The target was a HotDog ACOT-type domain-containing protein.

Target sequence: MPEQWYEPQLISTHICKTKDVGTHGNLFGGVMLAWLDEAGAALAAQVADTGRVVTRHISDISFTAPSRPGQIIKIYGKVIQIGTTSVKIAIEARRHSVYNGTQKSICQCVMTFVRIDGDGEPVPIAPHVHNKIKKEK

Starting minibinder sequence: SFSERFFRLALEFFDKVEKIDPSIKDLIDEFRRKMKKLRKEGKRLSDKLNLFFSTYEKIEEKLSEENRKKMAKLADEMFSKLLNQ

Predicted complex (target, then binder):
Amino acid sequence: MPEQWYEPQLISTHICKTKDVGTHGNLFGGVMLAWLDEAGAALAAQVADTGRVVTRHISDISFTAPSRPGQIIKIYGKVIQIGTTSVKIAIEARRHSVYNGTQKSICQCVMTFVRIDGDGEPVPIAPHVHNKIKKEK
Amino acid sequence: SFSERFFRLALEFFDKVEKIDPSIKDLIDEFRRKMKKLRKEGKRLSDKLNLFFSTYEKIEEKLSEENRKKMAKLADEMFSKLLNQ
């Protein structure tokens, strides 16, 4: 399991509900964003061994297919970089068929999470986290 | 920060919705109070988004079909600004 953090991992599964869609019948981008942020924060916290991370930046967001009520949405994430105070995570939402296992990408982005102290100031990610990542690579 | 841009845009959004239907002012004032608290406490972006959508759902239940469409269009515009910069 030496590449666990650098391969996509399933973080969460959602069902698109009627309350999650707009007048066009498609999932709101903001609802998707909330799911992506929770998933990304959870992975970043796990990787950095800290519950105190915040979203600093979101880039490269792309909505590539719609989602409708009843569809199963799976959120995958992988670490793409660990910096001095930050974890950069590639996040992808996929629509999943429970009947044949096929998946279609519906949203992708890159999120940067920063470790912070009680005052909201960035703090270095602990050295043991960097050693953990080296061993798995 | 991204979260601060969302905070500002979300407040602007609900200011516009209040003009469309002033009768839901109490729900919007509750959002303003709760969102400012979440911001002060440094809560996650997802917590703020979840509050936004829980408020959105309550308002949607009270709006006419015509005004629901106007609100949905405003929401699409806000998230386009937020996500595309």
């Amino acid at each position: 399991m030496p590449e666990q953090w650098y391969e996509p991992q399933l973080i969460s599964t959602h069902i698109c509900k009627t309350k999650d869609v707009g007048t066009h019948g498609n999932l709101f981008g903001g609802v998707m964003l909330a799911w992506l942020d929770e998933a990304g924060a959870a992975l970043a916290a796990q990787v950095a061994d800290t519950g105190r991370v915040v979203t600093r930046h979101i880039s490269d967001i792309s909505f590539t297919a719609p989602s409708r009520p009843g569809q199963i949405i799976k959120i995958y994430g992988k670490v793409i970089q660990i910096g001095t105070t930050s974890v950069k995570i590639a996040i992808e939402a996929r629509r999943h068929s429970v009947y044949n296992g096929t998946q279609k990408s519906i949203c992708q982005c890159v999120m940067t999470f920063v470790r912070i102290d009680g005052d909201g100031e960035p703090v270095p990610i602990a050295p043991h986290v960097h050693n953990k990542i080296k061993k798995e690579k | 920060s991204f979260s601060e841009r969302f905070f500002r845009l979300a407040l602007e959004f609900f200011d516009k919705v209040e003009k469309i239907d002033p009768s839901i002012k109490d729900l919007i004032d509750e959002f303003r109070r709760k969102m400012k608290k979440l911001r002060k406490e440094g809560k996650r972006l997802s917590d703020k988004l979840n509050l936004f959508f829980s408020t959105y759902e309550k308002i949607e239940e009270k709006l006419s079909e015509e005004n629901r469409k106007k609100m949905a269009k405003l929401a699409d515009e806000m998230f386009s600004k937020l996500l595309n910069q």

None of the binders described here was made or assayed, and their structures and effects on binding are all computed predictions.

## Mutant 1: F2K

In helix 1 of the starting binder, F2 rested against target L33 and I58. The predicted outcome of F2K was a loss of binding. The mutant could not be placed reliably on the target, so its contacts were unknown, but a charged lysine was presumably a poor partner for these aliphatic side chains. The starting design remained the incumbent.

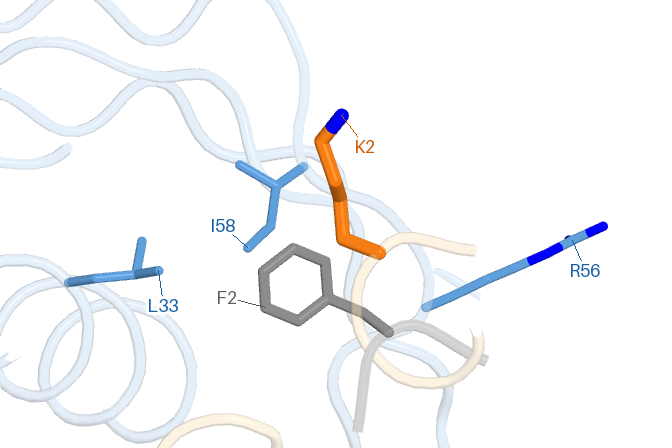
The F2K substitution beside target L33, R56 and I58, with the old side chain in gray, the new one in orange and target residues in blue. Here and below, any dashes link polar atoms that lie close in one sampled model; a bond that most other predictions lack is treated as absent in the text.

## Mutant 2: G42Q

G42 lay in a binder loop and had no persistent contact with the target. In short, G42Q was predicted to bind better. The glutamine reached target G120, suggesting that the added side chain bridged a gap between the two loops. This mutant became the incumbent.

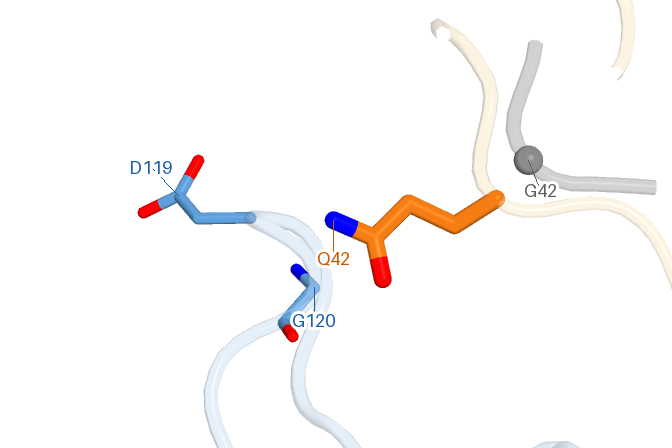
The G42Q substitution with target D119 and G120.

## Mutant 3: L83R

L83, in binder helix 4, lay against target I61 and F63. L83R was modelled as a probable impairment to binding. Arginine kept the contact with F63 but lost I61, and its charge was probably ill suited to this nonpolar patch. Leucine was retained.

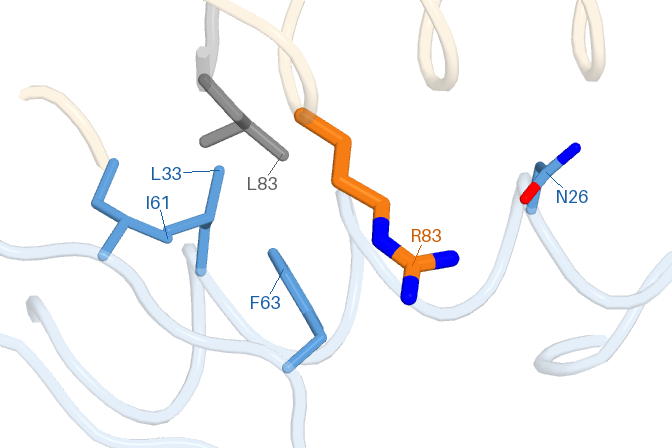
The L83R substitution with target N26, L33, I61 and F63.

## Mutant 4: K48F/F53V

Both substitutions fell in binder helix 3, where K48 had no lasting target contact and F53 met target G30 and V31. The computed outcome of K48F/F53V was a gain in binding, and both were carried forward.

Binder V53 touched target L27 as well as G30 and V31, while F48 found no steady partner on the target. Elsewhere in the binder, Q42 gained a hydrogen bond to the backbone of target G120, and F79 gained contact with target L33 as F2 lost it. The smaller valine may have let the helix settle more closely, although neither substitution was examined alone.

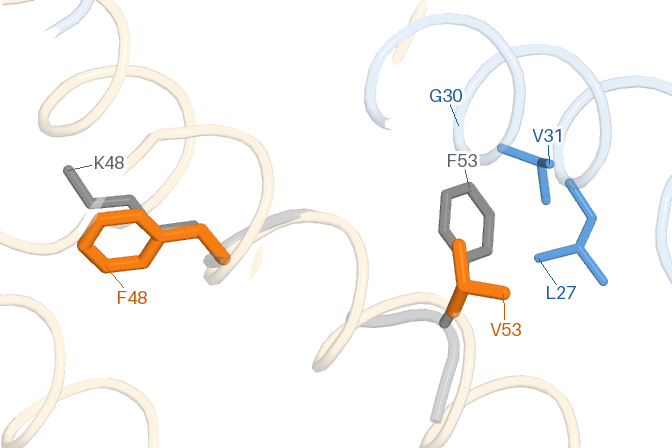
The K48F/F53V substitutions with target L27, G30 and V31.

## Mutant 5: A75S

A75, in binder helix 4, only grazed target N26. The prediction for A75S, briefly, was little change in binding, and the incumbent stood. Serine brushed target F28 instead. Binder F52, V53 and Y56 also gained contact with F28, while contacts with target L27 and H24 were lost, so the gains and losses may have cancelled.

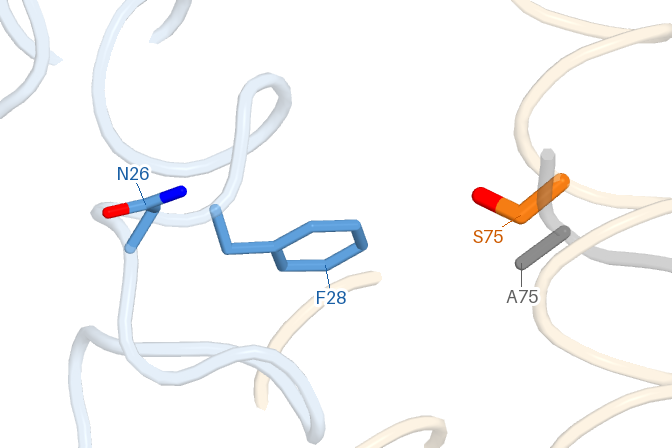
The A75S substitution with target N26 and F28.

## Mutant 6: R44F

The binder loop residue R44 formed a hydrogen bond to the backbone of target G51. R44F resulted in a predicted loss of binding and was discarded. Phenylalanine made only glancing contact with target D37, G51 and V53, and binder L83 lost target L33. The likely cost was the hydrogen bond, which a phenyl ring cannot replace.

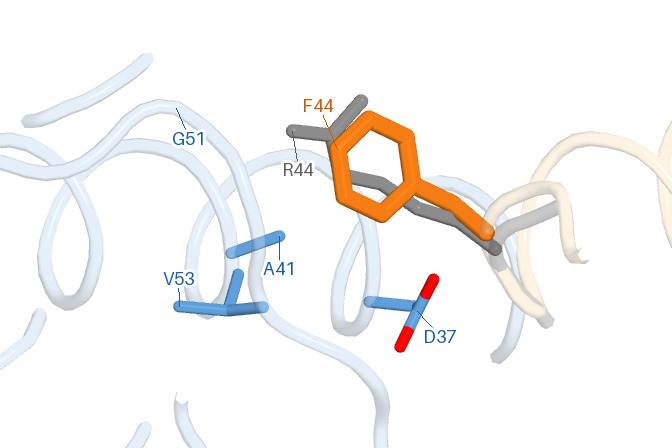
The R44F substitution with target D37, A41, G51 and V53.

## Mutant 7: S1R/L45M

The binder's N-terminal S1 lightly touched target R56, while L45 in helix 3 sat against target D37 and T55. Put briefly, S1R/L45M was expected to bind worse, and neither substitution was kept. Methionine preserved the partners of leucine, whereas R1 pressed against target R56. Repulsion between the arginines was a plausible cause, though a cost from methionine could not be excluded.

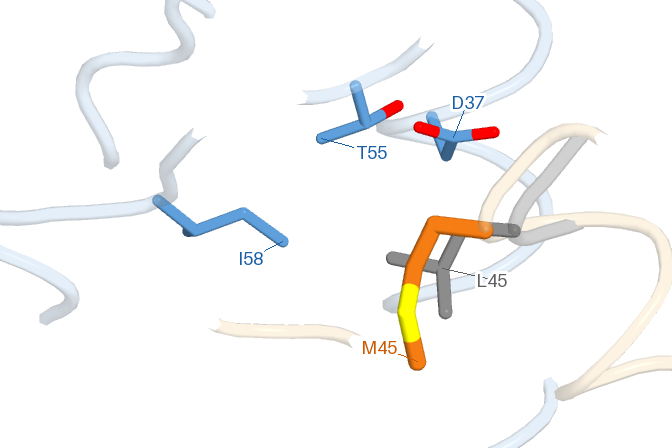
The L45M substitution with target D37, T55 and I58.

## Mutant 8: F2Y

In the incumbent, binder F2 contacted target I58. F2Y was a probable wash for predicted binding and was not adopted. Tyrosine lay along target T55, H57 and I58 and formed a main-chain hydrogen bond with the T55 backbone, but binder Q42 lost its bond to target G120, perhaps offsetting the gain. Together with F2K, this suggested that the site accepted an aromatic ring more readily than a positive charge.

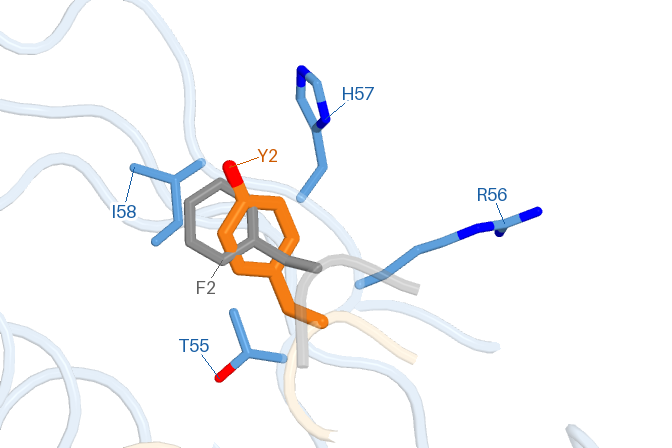
The F2Y substitution with target T55, R56, H57 and I58.

## Mutant 9: L49Y/L83Y

Binder L49 in helix 3 touched target L33 and A34, and binder L83 touched L33 and I61. The predicted outcome of L49Y/L83Y was a large loss of binding, so both leucines stayed. No dependable bound arrangement emerged. Bulky rings bearing hydroxyl groups may have crowded the nonpolar surface around target L33, but the damage could not be assigned to either tyrosine.

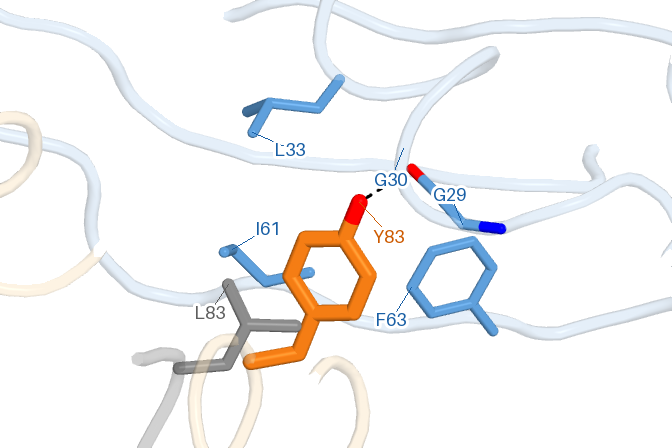
The L83Y substitution with target G30, L33, I61 and F63.

## Mutant 10: A72S

A72, in binder helix 4, rested on target H24. In sum, A72S was expected to leave binding much as it was, and alanine was retained. Serine only skimmed H24. Binder V53 and Y56 lost target L27, and binder D76 lost a hydrogen bond to target N26, while binder F79 gained target F28. The lost contacts apparently mattered little or were compensated.

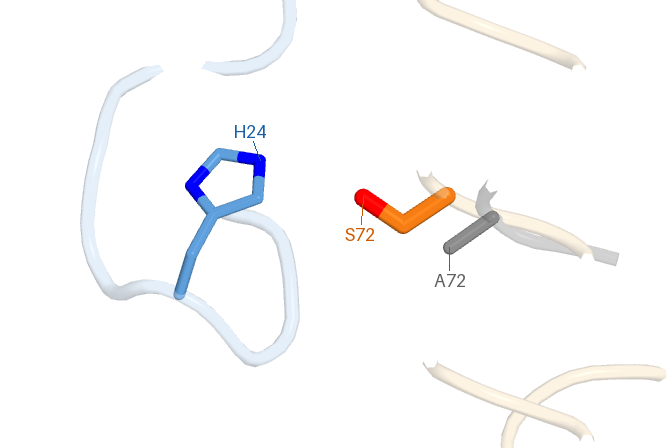
The A72S substitution with target H24.

## Mutant 11: N50D

N50, in binder helix 3, was hydrogen-bonded to target E38. Modelled on the target, N50D was a probable impairment and was set aside. Aspartate lost that bond and made only marginal contact with target A34. Among other shifts, binder S46 lost contact with E38 and binder Q42 lost its bond to target G120, although helix 3 gained contacts with target F28. Replacing an amide donor with a negative charge beside a glutamate probably explained the result.

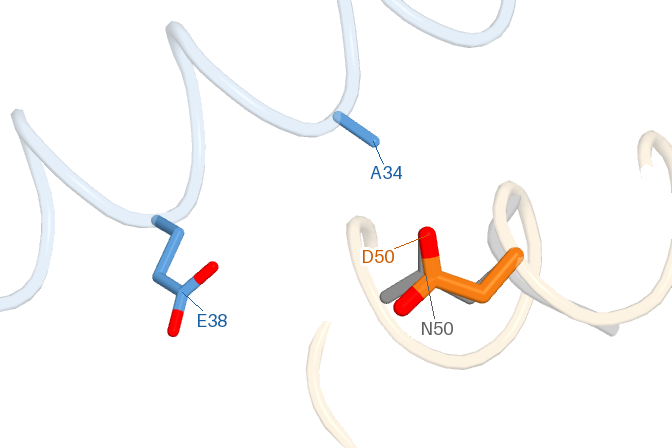
The N50D substitution with target A34 and E38.

## Mutant 12: L45A

L45A shortened the binder side chain that lay against target D37 and T55. Its computed outcome was a loss of binding, leaving the incumbent in place. Alanine scarcely reached either residue. Binder F2 gained contact with T55 and binder E60 formed a hydrogen bond to target T23, but these apparently did not make up for the space that leucine had filled.

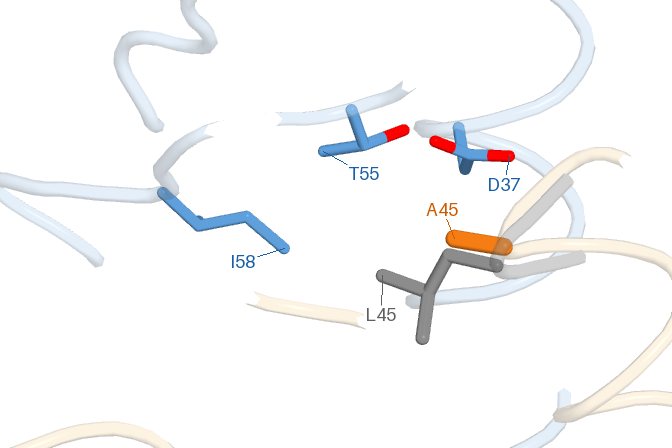
The L45A substitution with target D37, T55 and I58.

## Mutant 13: L45Y

L45Y placed a larger side chain at the same binder position, where leucine met target D37 and T55. The prediction, in brief, was weaker binding, and leucine again stayed. Tyrosine left T55, lay against target L33, A34 and D37, and hydrogen-bonded to the backbone of target G30. Binder L49 lost target L33, and binder V53 lost target L27 and V31. Despite some new contacts elsewhere, the ring seemed to displace its neighbours, implying that the site suited the size and shape of leucine.

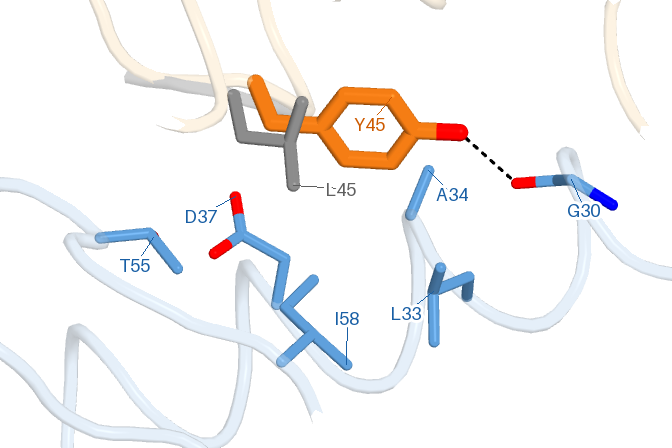
The L45Y substitution with target G30, L33, A34, D37 and T55.

## Mutant 14: R8E/L83F

R8, in binder helix 1, had no regular target contact, whereas binder L83 touched target L33 and I61. R8E/L83F was predicted to impair binding and was not kept. E8 likewise did not engage the target, and F83 retained the partners of leucine, but binder F79 lost L33. The larger ring may have crowded F79, although the charge reversal at position 8 could also have contributed.

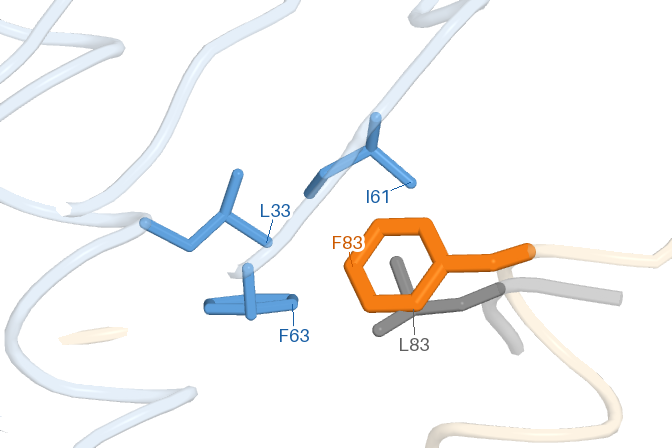
The L83F substitution with target L33, I61 and F63.

## Mutant 15: V53P/A75I

Binder V53 contacted target L27, G30 and V31, and binder A75 grazed target N26. The modelled outcome of V53P/A75I was a loss of binding, and the incumbent was unchanged. Proline kept only V31, and isoleucine made no stable target contact. Binder F79 and L83 both lost target L33, and the bond from binder Q42 to target G120 disappeared. Proline, which lacks a backbone amide hydrogen, may have distorted helix 3, but its effect was not separated from that of A75I.

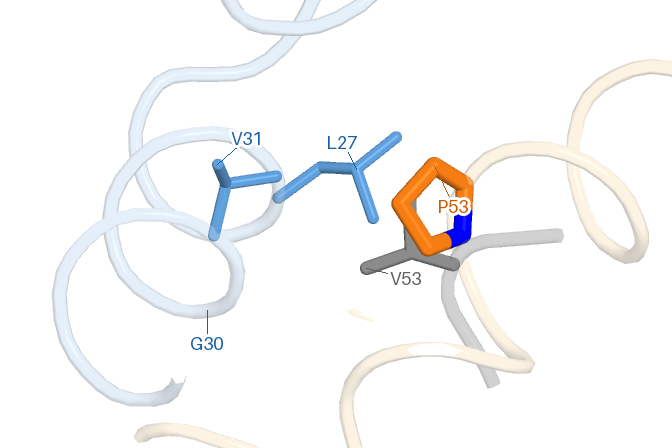
The V53P substitution with target L27, G30 and V31.

## Mutant 16: S1W

At the binder's N-terminus, S1 made only faint contact with target R56. In short, S1W was predicted to bind far better, and it became the incumbent.

Tryptophan spread across target V54, R56, V114, I116 and P122. The adjacent binder F2 gained contacts with target T55 and H57, including a backbone-to-backbone hydrogen bond with T55, while contacts with target L27 and H24 lapsed. The broad indole probably covered a largely nonpolar surface beyond the reach of serine and held the binder's first residues against the target strand. Unlike arginine, it brought no like charge to R56.

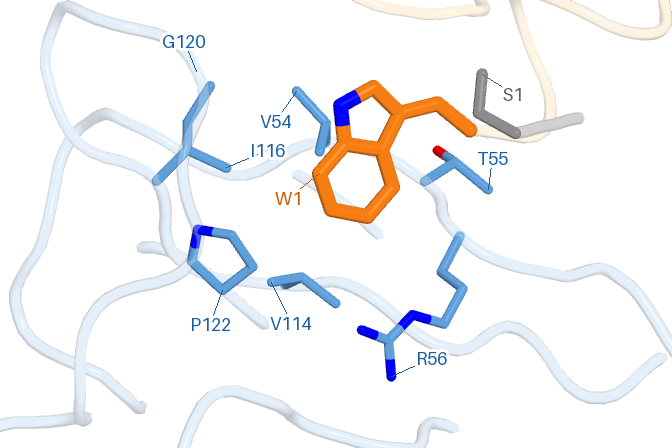
The S1W substitution with target V54, R56, V114, I116 and P122.

## Mutant 17: F79M

F79, in binder helix 4, lay against target F28, G30 and L33. F79M was computed to be a probable impairment to binding, and phenylalanine was retained. Methionine kept only L33, suggesting that a narrow, flexible chain could not cover the surface as the flat ring had.

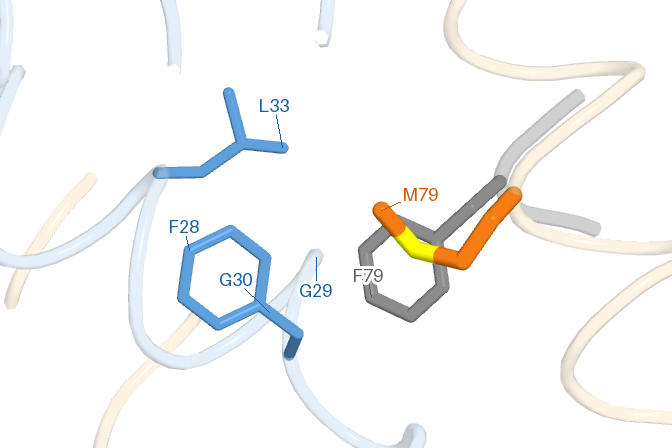
The F79M substitution with target F28, G29, G30 and L33.

## The final design and the target's preferences

The best design overall was mutant 16, which carried S1W/G42Q/K48F/F53V. It was predicted to bind far better than the starting design, and its interface was modelled with confidence.

Final sequence: WFSERFFRLALEFFDKVEKIDPSIKDLIDEFRRKMKKLRKEQKRLSDFLNLFVSTYEKIEEKLSEENRKKMAKLADEMFSKLLNQ

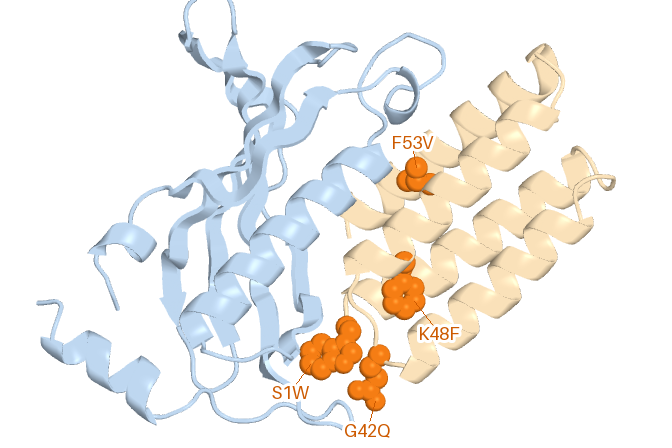
The whole final complex, with the target in pale blue, the binder in pale orange and side chains that differ from the start as orange spheres.

The predictions favored aromatic residues at the binder's N-terminus: tryptophan at position 1, over target V54, R56, V114, I116 and P122, and phenylalanine or tyrosine at position 2, beside target I58. Around target L33, A34 and D37 they favored leucine at binder positions 45, 49 and 83. Near target F28 and G30, the preferred design had a phenyl ring at position 79 and a compact valine at 53, the latter introduced together with F48. Binder F52 and Y56 also contacted F28 but were never varied.

The favored polar residues were hydrogen-bond donors. Binder Q42 bonded to the backbone of target G120, and binder N50 and the unvaried S46 engaged target E38 and D37, respectively. Arginine was preferred to phenylalanine at position 44, although its bond to target G51 was not among the final contacts.

The predictions disfavored positive charge at binder positions 2 and 83, negative charge beside target E38, a much smaller or larger residue at 45, and methionine at 79. On the less certain evidence of paired substitutions, they also argued against arginine beside target R56, proline within helix 3, and aromatic rings in place of binder L49 and L83.